# Substitutions in a minibinder against RecX

The target is the regulatory protein RecX from Micrococcales.

Target sequence: MAGAELTEHAREAILRTLTAAPKSRRQLMDAMTRKGYPSEVLEPILDRFEEVGLVDDAEYAGMIVRTRHGERGLSRRAIAQELRRKGIDDETATGALDQVDDDDEHDAARELVQRRLARTTGLDREVRTRRVVGMLARKGYSPGLALTLVREELAREGEEADDEPYGGFDDL

Starting binder: MRRRVTREDVKARIREIFGRDIRIPEDEFEELVDAIVRALEEDDYRRLKILLRYLRFLVEEARRR

Backbone model:
């Protein structure tokens, strides 16, 4: 009798947690263990919830990738680290990250560079480069990619400023 | 401008989806209906999806007994 009542309470606690926010299986296990439910009660419930789609680490990982890349411009490397911290295994994380390819990642990084450079047009080129590279590093982009994109966008900025010829100086 | 969704609207829809012989504890069913109504009123579609999947789970478990 007590076992069935404990299982029902655990099931309801898991449901309340899921309705409050998206969670991975490991996050649910950790949260319910902290509430005092033994793993012997939790594992069968979570197994069954996975079977019916109430718990879905692939779906959870996909949501994290979309929001972190789409809203914050994080690189796949930075997102992979977050997924690991949230209890997503490497295979599931790799599968979710397939929705972002190299071109998507480069485009996101370039947009970040463009926006940051537009806000610093009055600063010395070296200062602007250092700030943008630092920002991209914090989002998980490689230094090589960051430098390449900054150089390309600064060159494009210079072309726009000089695209109207004014005539050379030929005083000699 | 907000259309109210009633408990009876939700119960009628559930019975259309799952049939009329829903064998889950009445207090749990009523709590789920209340939660679904609130999710609909708040346009909380993520929560609504979770609640509907849980309702399906309960109906299926009850049928296996």
């Amino acid at each position: 009798m007590a076992g069935a009542e404990l299982t029902e309470h655990a099931r309801e606690a898991i449901l309340r947690t899921l309705t409050a926010a998206p969670k991975s299986r490991r996050q649910l296990m950790d949260a319910m263990t902290r509430k005092g439910y033994p793993s012997e009660v939790l594992e069968p419930i979570l197994d069954r919830f996975e079977e019916v789609g109430l718990v879905d680490d692939a779906e959870y990982a996909g949501m994290i990738v979309r929001t972190r890349h789409g809203e914050r411009g994080l690189s796949r490397r930075a997102i992979a680290q977050e997924l690991r911290r949230k209890g997503i295994d490497d295979e599931t994380a790799t599968g979710a990250l397939d929705q972002v390819d190299d071109d998507d990642e480069h485009d996101a990084a370039r947009e970040l560079v463009q926006r940051r450079l537009a806000r610093t047009t009055g600063l010395d080129r070296e200062v602007r480069t250092r700030r943008v590279v630092g920002m991209l590093a914090r989002k998980g982009y490689s230094p090589g990619l960051a430098l390449t994109l900054v150089r390309e966008e600064l060159a494009r900025e210079g072309e726009e400023a000089d695209d109207e010829p004014y005539g050379g100086f030929d005083d000699l | 401008m907000r259309r109210r969704v009633t408990r009876e609207d939700v119960k009628a829809r559930i019975r259309e989806i799952f049939g009329r012989d829903i064998r889950i504890p009445e207090d749990e069913f009523e709590e789920l209906v209340d939660a679904i109504v609130r999710a609909l009123e708040e346009d909380d579609y993520r929560r609504l999806k979770i609640l509907l999947r849980y309702l399906r789970f309960l109906v299926e478990e009850a049928r296996r007994r």

Nothing here has been tested at the bench: all structures and binding outcomes are model predictions.

## Step 1: Glutamine in place of Tyr54

With glutamine in place of the binder's Tyr54, on helix 3, computed binding goes down. The tyrosine lies against the target's Leu15, Phe49 and Leu54, while the variant cannot be placed reliably. A smaller, polar amide is probably poor cover for this hydrophobic patch.

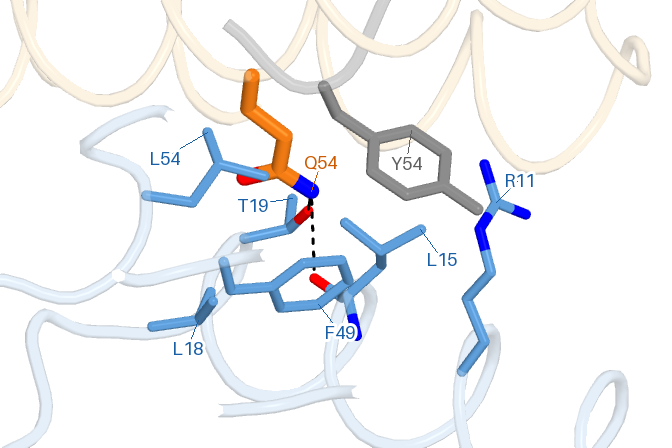
Glutamine in place of Tyr54 near target Leu15, Phe49 and Leu54, with the old side chain gray, the new one orange and target residues blue. Only one of the repeated predictions is pictured each time, with dashes for its possible hydrogen bonds; the text counts only contacts that most of the models share.

## Step 2: Leucine in place of Arg53

Leucine in place of Arg53, also on helix 3, is predicted to bind better. The arginine touches the target's loop residues Gly53 and Leu54, hydrogen-bonds to the Gly53 backbone and forms a salt bridge with Glu59. Leucine keeps only the Leu54 contact, which suggests that those polar bonds barely repay the cost of stripping water from a charged group. This variant becomes the incumbent, the best design so far and the base for further substitutions.

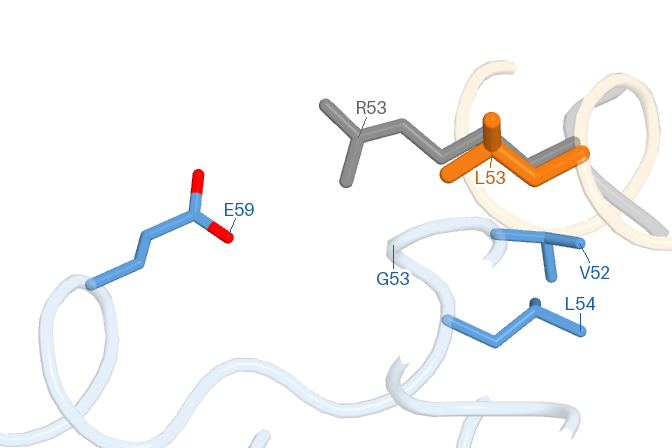
Leucine in place of Arg53, with target Gly53, Leu54 and Glu59.

## Step 3: Valine in place of Leu53

Valine in place of Leu53 is expected to give a weaker binder. It still touches target Leu54 and adds Val52, while binder Ile50 reaches Leu18 and Phe57 reaches Arg48. These gains do not explain the decline; valine's lower helix propensity may. Leucine stays.

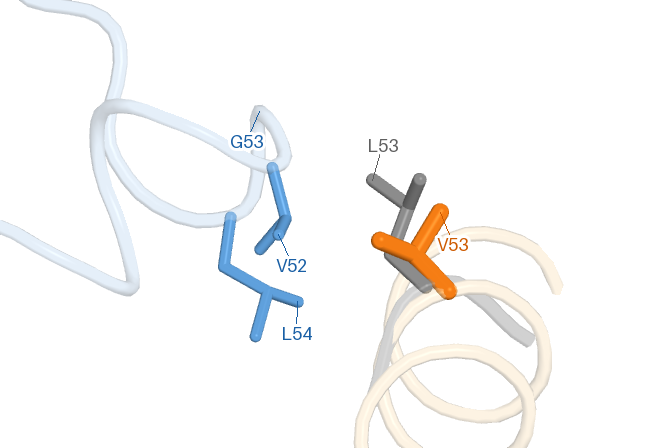
Valine in place of Leu53, beside target Val52, Gly53 and Leu54.

## Step 4: Isoleucine in place of Phe57, tryptophan in place of Arg64

Given isoleucine in place of Phe57 and tryptophan in place of Arg64, the modelled interface deteriorates sharply. In the incumbent, Phe57 rests against target Arg11 and Phe49, and Arg64 sits near the like-charged Arg48. The variant has no dependable binding position. Losing the phenyl ring may outweigh any relief from repulsion, but the substitutions cannot be judged separately.

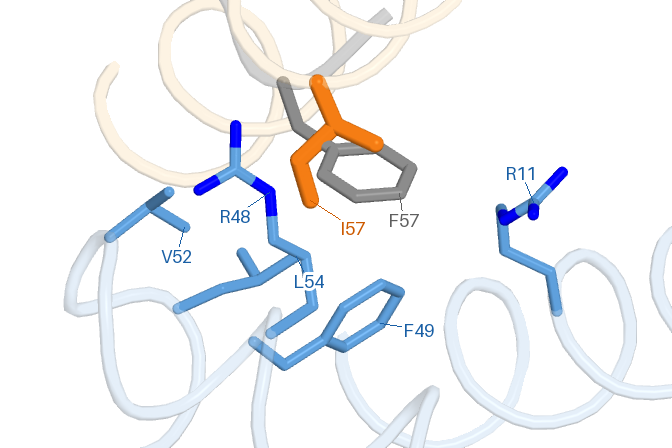
Isoleucine in place of Phe57, with target Arg11, Arg48 and Phe49.

## Step 5: Phenylalanine in place of Arg46 and Leu53

Phenylalanine in place of both Arg46 and Leu53 is predicted to be very harmful. Arg46, on helix 3, hydrogen-bonds to the backbone of target Leu18 and Thr19 and leans on the loop residues Ala21 and Pro22. A phenyl ring cannot donate such bonds, and the other ring might crowd target Leu54. With the variant's placement uncertain, either could be responsible.

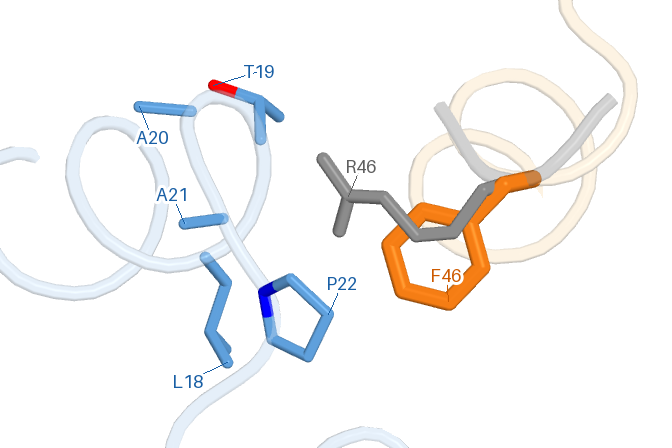
Phenylalanine in place of Arg46, overlaid on the earlier pose by target Leu18, Thr19, Ala21 and Pro22.

## Step 6: Histidine in place of Glu61

Computed binding goes down steeply with histidine in place of Glu61. This helix 3 glutamate forms a salt bridge with target Arg48, which a mostly neutral histidine cannot reproduce. The model finds no convincing arrangement for the variant, so the negative charge seems to matter here.

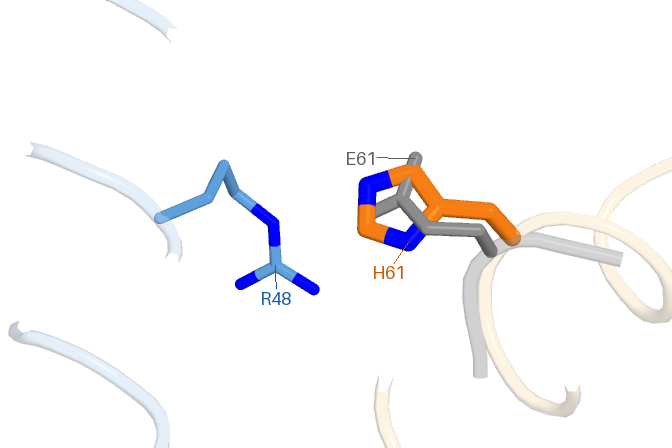
Histidine in place of Glu61, superimposed on the earlier pose near target Arg48.

## Step 7: Lysine in place of Arg46, isoleucine in place of Leu53

Lysine in place of Arg46, together with isoleucine in place of Leu53, is predicted to bind much worse. Neither the bonds to the target's Leu18 and Thr19 backbone nor the Leu54 contact can be confirmed, as the docking is unreliable. Lysine keeps the charge but lacks arginine's broad array of hydrogen-bond donors, while isoleucine branches near the backbone as valine does. Both may contribute.

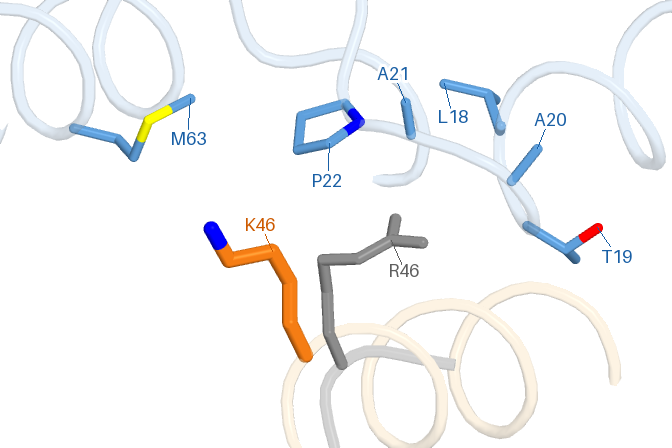
Lysine in place of Arg46, with target Leu18, Thr19, Ala21 and Pro22.

## Step 8: Methionine in place of Arg46

Methionine in place of Arg46 is expected to make a far weaker binder. No trustworthy complex emerges. Methionine is long and flexible but offers no donor to the backbone of target Leu18 and Thr19, so this lone substitution suggests that arginine's polar tip matters.

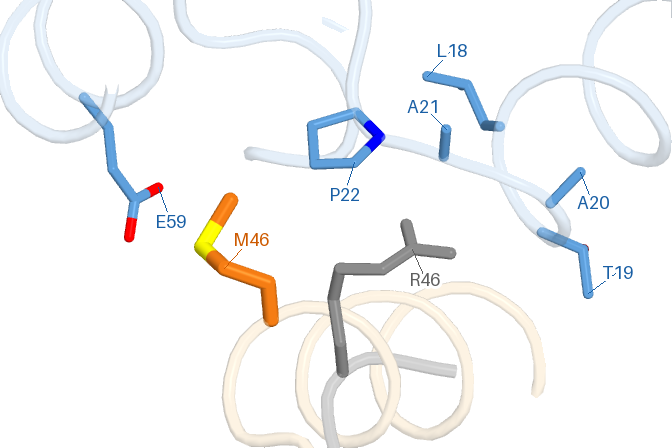
Methionine in place of Arg46, near target Leu18, Thr19, Ala21 and Pro22.

## Step 9: Phenylalanine in place of Glu28

With phenylalanine in place of Glu28, on helix 2, the modelled interface improves. The glutamate sits near the target's similarly charged Glu8 and Glu12, whereas the ring settles against Glu12 and Leu15. Elsewhere, binder Glu31 pairs with Arg16, Glu61 pairs with Arg11, and Leu51 meets Thr19. Exchanging repulsion for nonpolar contact plausibly lets the helices sit closer to the target. This is the new incumbent.

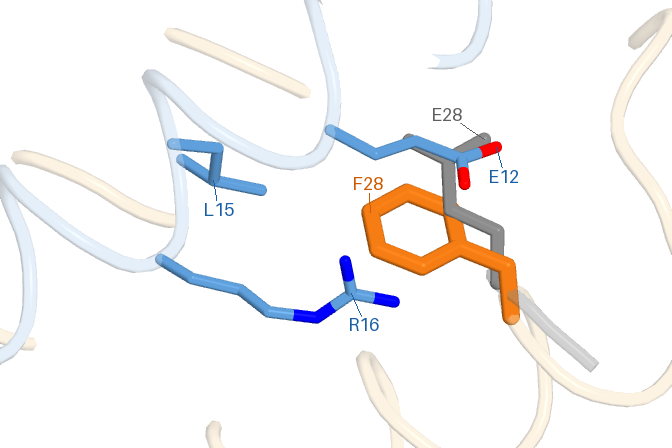
Phenylalanine in place of Glu28 by target Glu12, Leu15 and Arg16, with the old binder overlaid on the new pose.

## Step 10: Aspartate in place of Tyr54

Aspartate in place of Tyr54 sends computed binding far down. The ring's contacts with target Leu15, Phe49 and Leu54 give way to a complex the model cannot resolve with confidence. As with glutamine, a polar group likely suits this patch badly, and burying a charge would add to the cost.

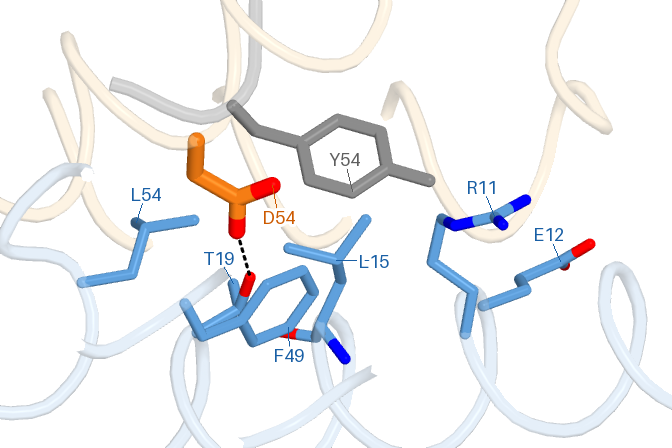
Aspartate in place of Tyr54, facing target Leu15, Phe49 and Leu54.

## Step 11: Histidine in place of Arg46

Histidine in place of Arg46 is predicted to be strongly harmful. It keeps the backbone bond to target Leu18 and the contacts with Ala21 and Pro22, but loses the bond to Thr19. Binder Ile50, Tyr54 and Phe57 gain neighbors, yet the Phe28–Glu12, Glu31–Arg16 and Leu51–Thr19 contacts between binder and target disappear. The shorter side chain apparently cannot support the same fit.

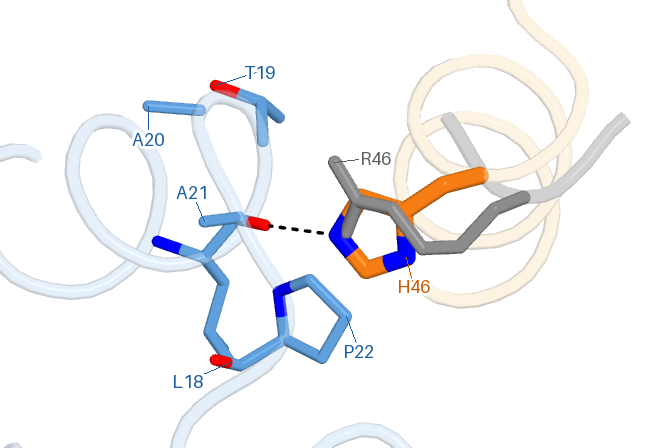
Histidine in place of Arg46, with target Leu18, Thr19, Ala21 and Pro22.

## Step 12: Arginine in place of Lys49, methionine in place of Ile50

Arginine in place of Lys49 and methionine in place of Ile50, both on helix 3, are together predicted to be helpful. The lysine's salt bridge with target Glu59 dwindles to a glancing contact. Isoleucine touches target Thr19 and Leu54, methionine only Leu54.

The benefit probably comes from an accompanying shift of the whole binder. Its Asp27 now pairs with Arg16, and Phe28 and Leu32 reach Thr19. Arg46 leaves the Leu18 and Thr19 backbone to pair with Glu59, and Arg47 takes over those hydrogen bonds. Neither substitution can be credited alone, and both enter the incumbent.

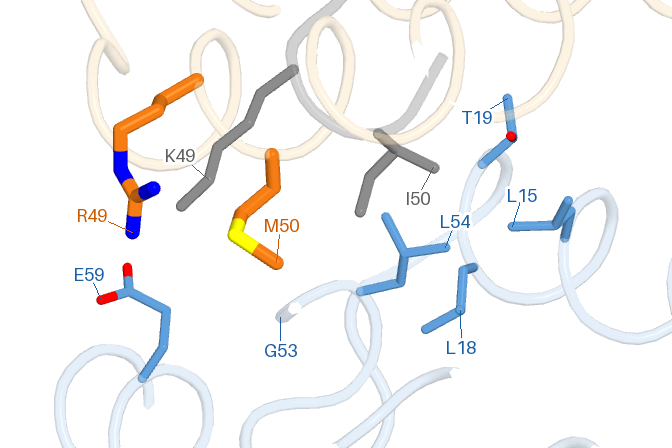
Arginine in place of Lys49 and methionine in place of Ile50, with target Thr19, Leu54 and Glu59.

## Step 13: Histidine in place of Arg46, methionine in place of Phe57

The modelled interface deteriorates badly with histidine in place of Arg46 and methionine in place of Phe57. In the incumbent, Arg46 pairs with target Glu59 while lying against the like-charged Arg66, and Phe57 covers Arg11, Leu15, Phe49 and Leu54. The variant finds no secure position, perhaps because a salt bridge and a broad ring are removed together.

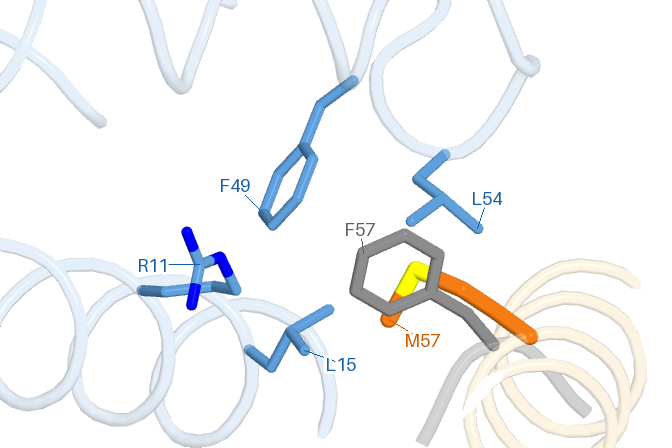
Methionine in place of Phe57, overlaid on the earlier pose among target Arg11, Leu15, Phe49 and Leu54.

## Step 14: Arginine in place of Glu31

A much weaker binder is expected from arginine in place of Glu31. This helix 2 glutamate forms a salt bridge with target Arg16, and the variant cannot be docked with confidence. Reversing the charge presumably turns attraction into repulsion.

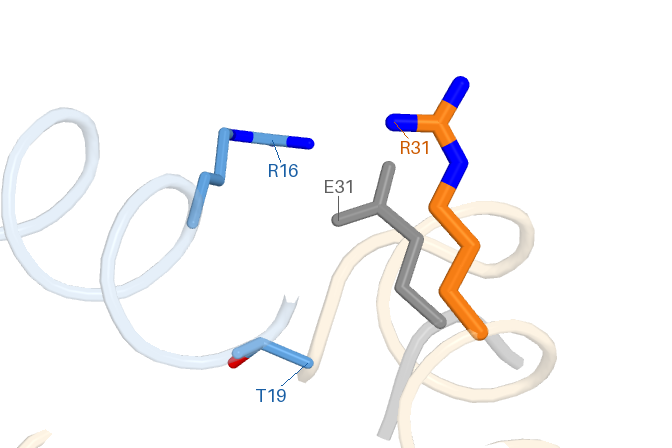
Arginine in place of Glu31, near target Arg16 and Thr19.

## Step 15: Lysine in place of Arg2, methionine in place of Phe57

With lysine in place of Arg2 and methionine in place of Phe57, computed binding falls a long way. Position 2, in a loop, has no lasting target contact with either residue. Methionine keeps target Phe49 but trades Arg11, Leu15 and Leu54 for Arg48 and Val52. Binder Glu60 gains a salt bridge with Arg48, while Leu32 loses Thr19. The missing ring is the likelier cause, although it is not tested alone.

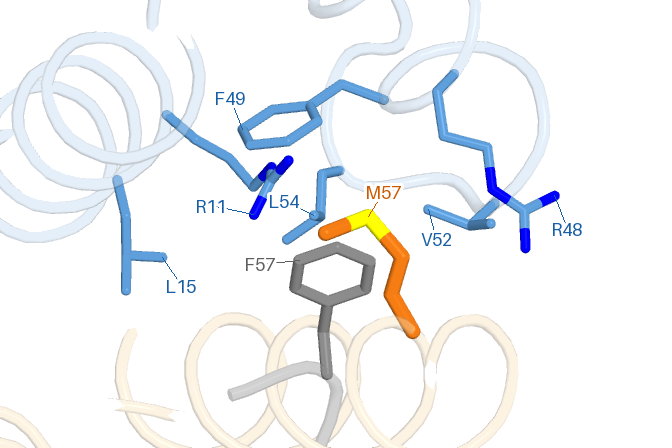
Methionine in place of Phe57, among target Arg11, Leu15, Arg48, Phe49, Val52 and Leu54.

## Step 16: Arginine in place of Glu31, methionine in place of Phe57

Combining arginine in place of Glu31 with methionine in place of Phe57 is predicted to be highly harmful. Arg31 pairs with target Glu12 instead of Arg16, and Met57 again lies against Arg48, Phe49 and Val52. The binder shifts, returning Arg46 to the Leu18 and Thr19 backbone, but Asp27 loses Arg16 and Phe28 loses both Leu15 and Arg16. The new salt bridge apparently cannot make up for these losses.

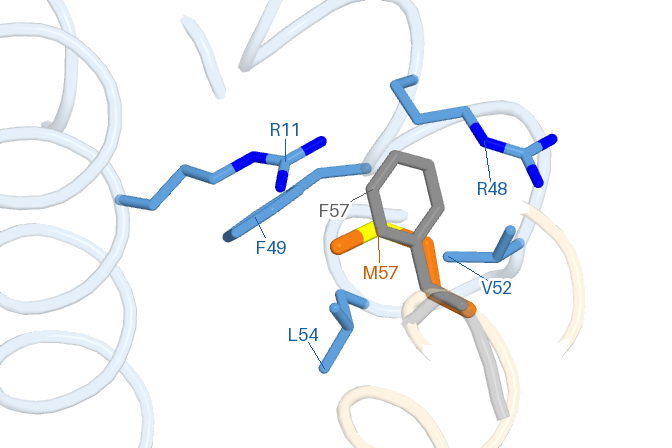
Methionine in place of Phe57 by target Arg48, Phe49 and Val52, with the old binder superimposed on the new pose.

## Step 17: Asparagine in place of Tyr54, tyrosine in place of Leu58

The variant with asparagine in place of Tyr54 and tyrosine in place of Leu58 is predicted to bind far worse. Asparagine keeps contact with target Leu15 and Leu54, loses Leu18, and hydrogen-bonds to Thr19 and the Leu15 backbone. Tyr58 touches Leu15 just as leucine does, and binder Phe28 loses Glu12. The result fits the earlier polar substitutions at position 54, though Tyr58 may share responsibility.

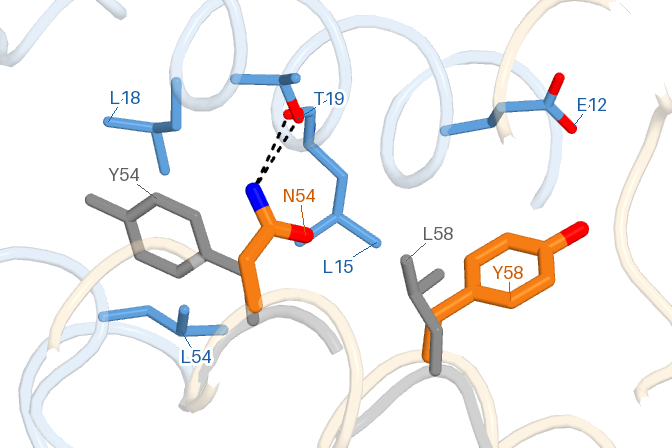
Asparagine in place of Tyr54 and tyrosine in place of Leu58, with target Leu15, Leu18, Thr19 and Leu54.

## What RecX asks of a binder

The best design is the incumbent from step 12, carrying Phe28, Arg49, Met50 and Leu53. It is predicted to bind far better than the starting design, with a confidently modelled interface.

Final binder: MRRRVTREDVKARIREIFGRDIRIPEDFFEELVDAIVRALEEDDYRRLRMLLLYLRFLVEEARRR

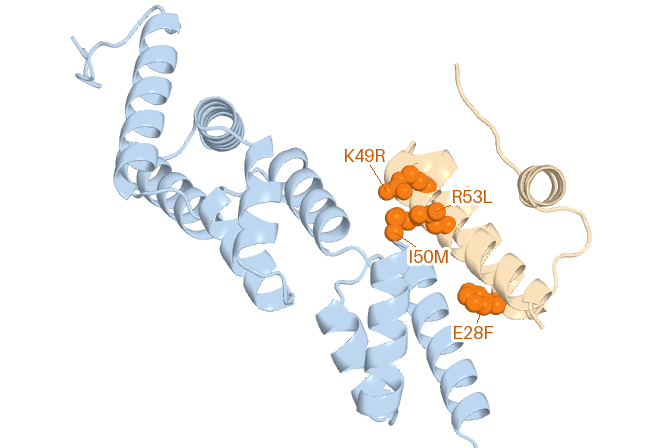
The final complex, with the target pale blue, the binder pale orange and side chains that differ from the start as orange spheres.

The predictions favor large hydrophobic side chains over the target's Leu15, Leu18, Phe49 and Leu54. The binder's Phe28, Tyr54 and Phe57 supply rings, supported by Met50 and Leu58, while Leu32 and Leu51 cover target Thr19. At binder position 53, leucine is preferred to arginine or valine.

Around this core, the predictions favor acidic residues at binder positions 27 and 31 facing target Arg16, Arg46 opposite Glu59, and Arg47 bonding to the backbone of Leu18 and Thr19. Glu61 also appears worth keeping, although its evidence comes from an earlier pose.

They disfavor small polar residues at binder position 54, an acid at 28 near the target's glutamates, a positive charge at 31, and the tested replacements for Arg46. Every variant lacking Phe57 also fares much worse in the model, though always with a second substitution present.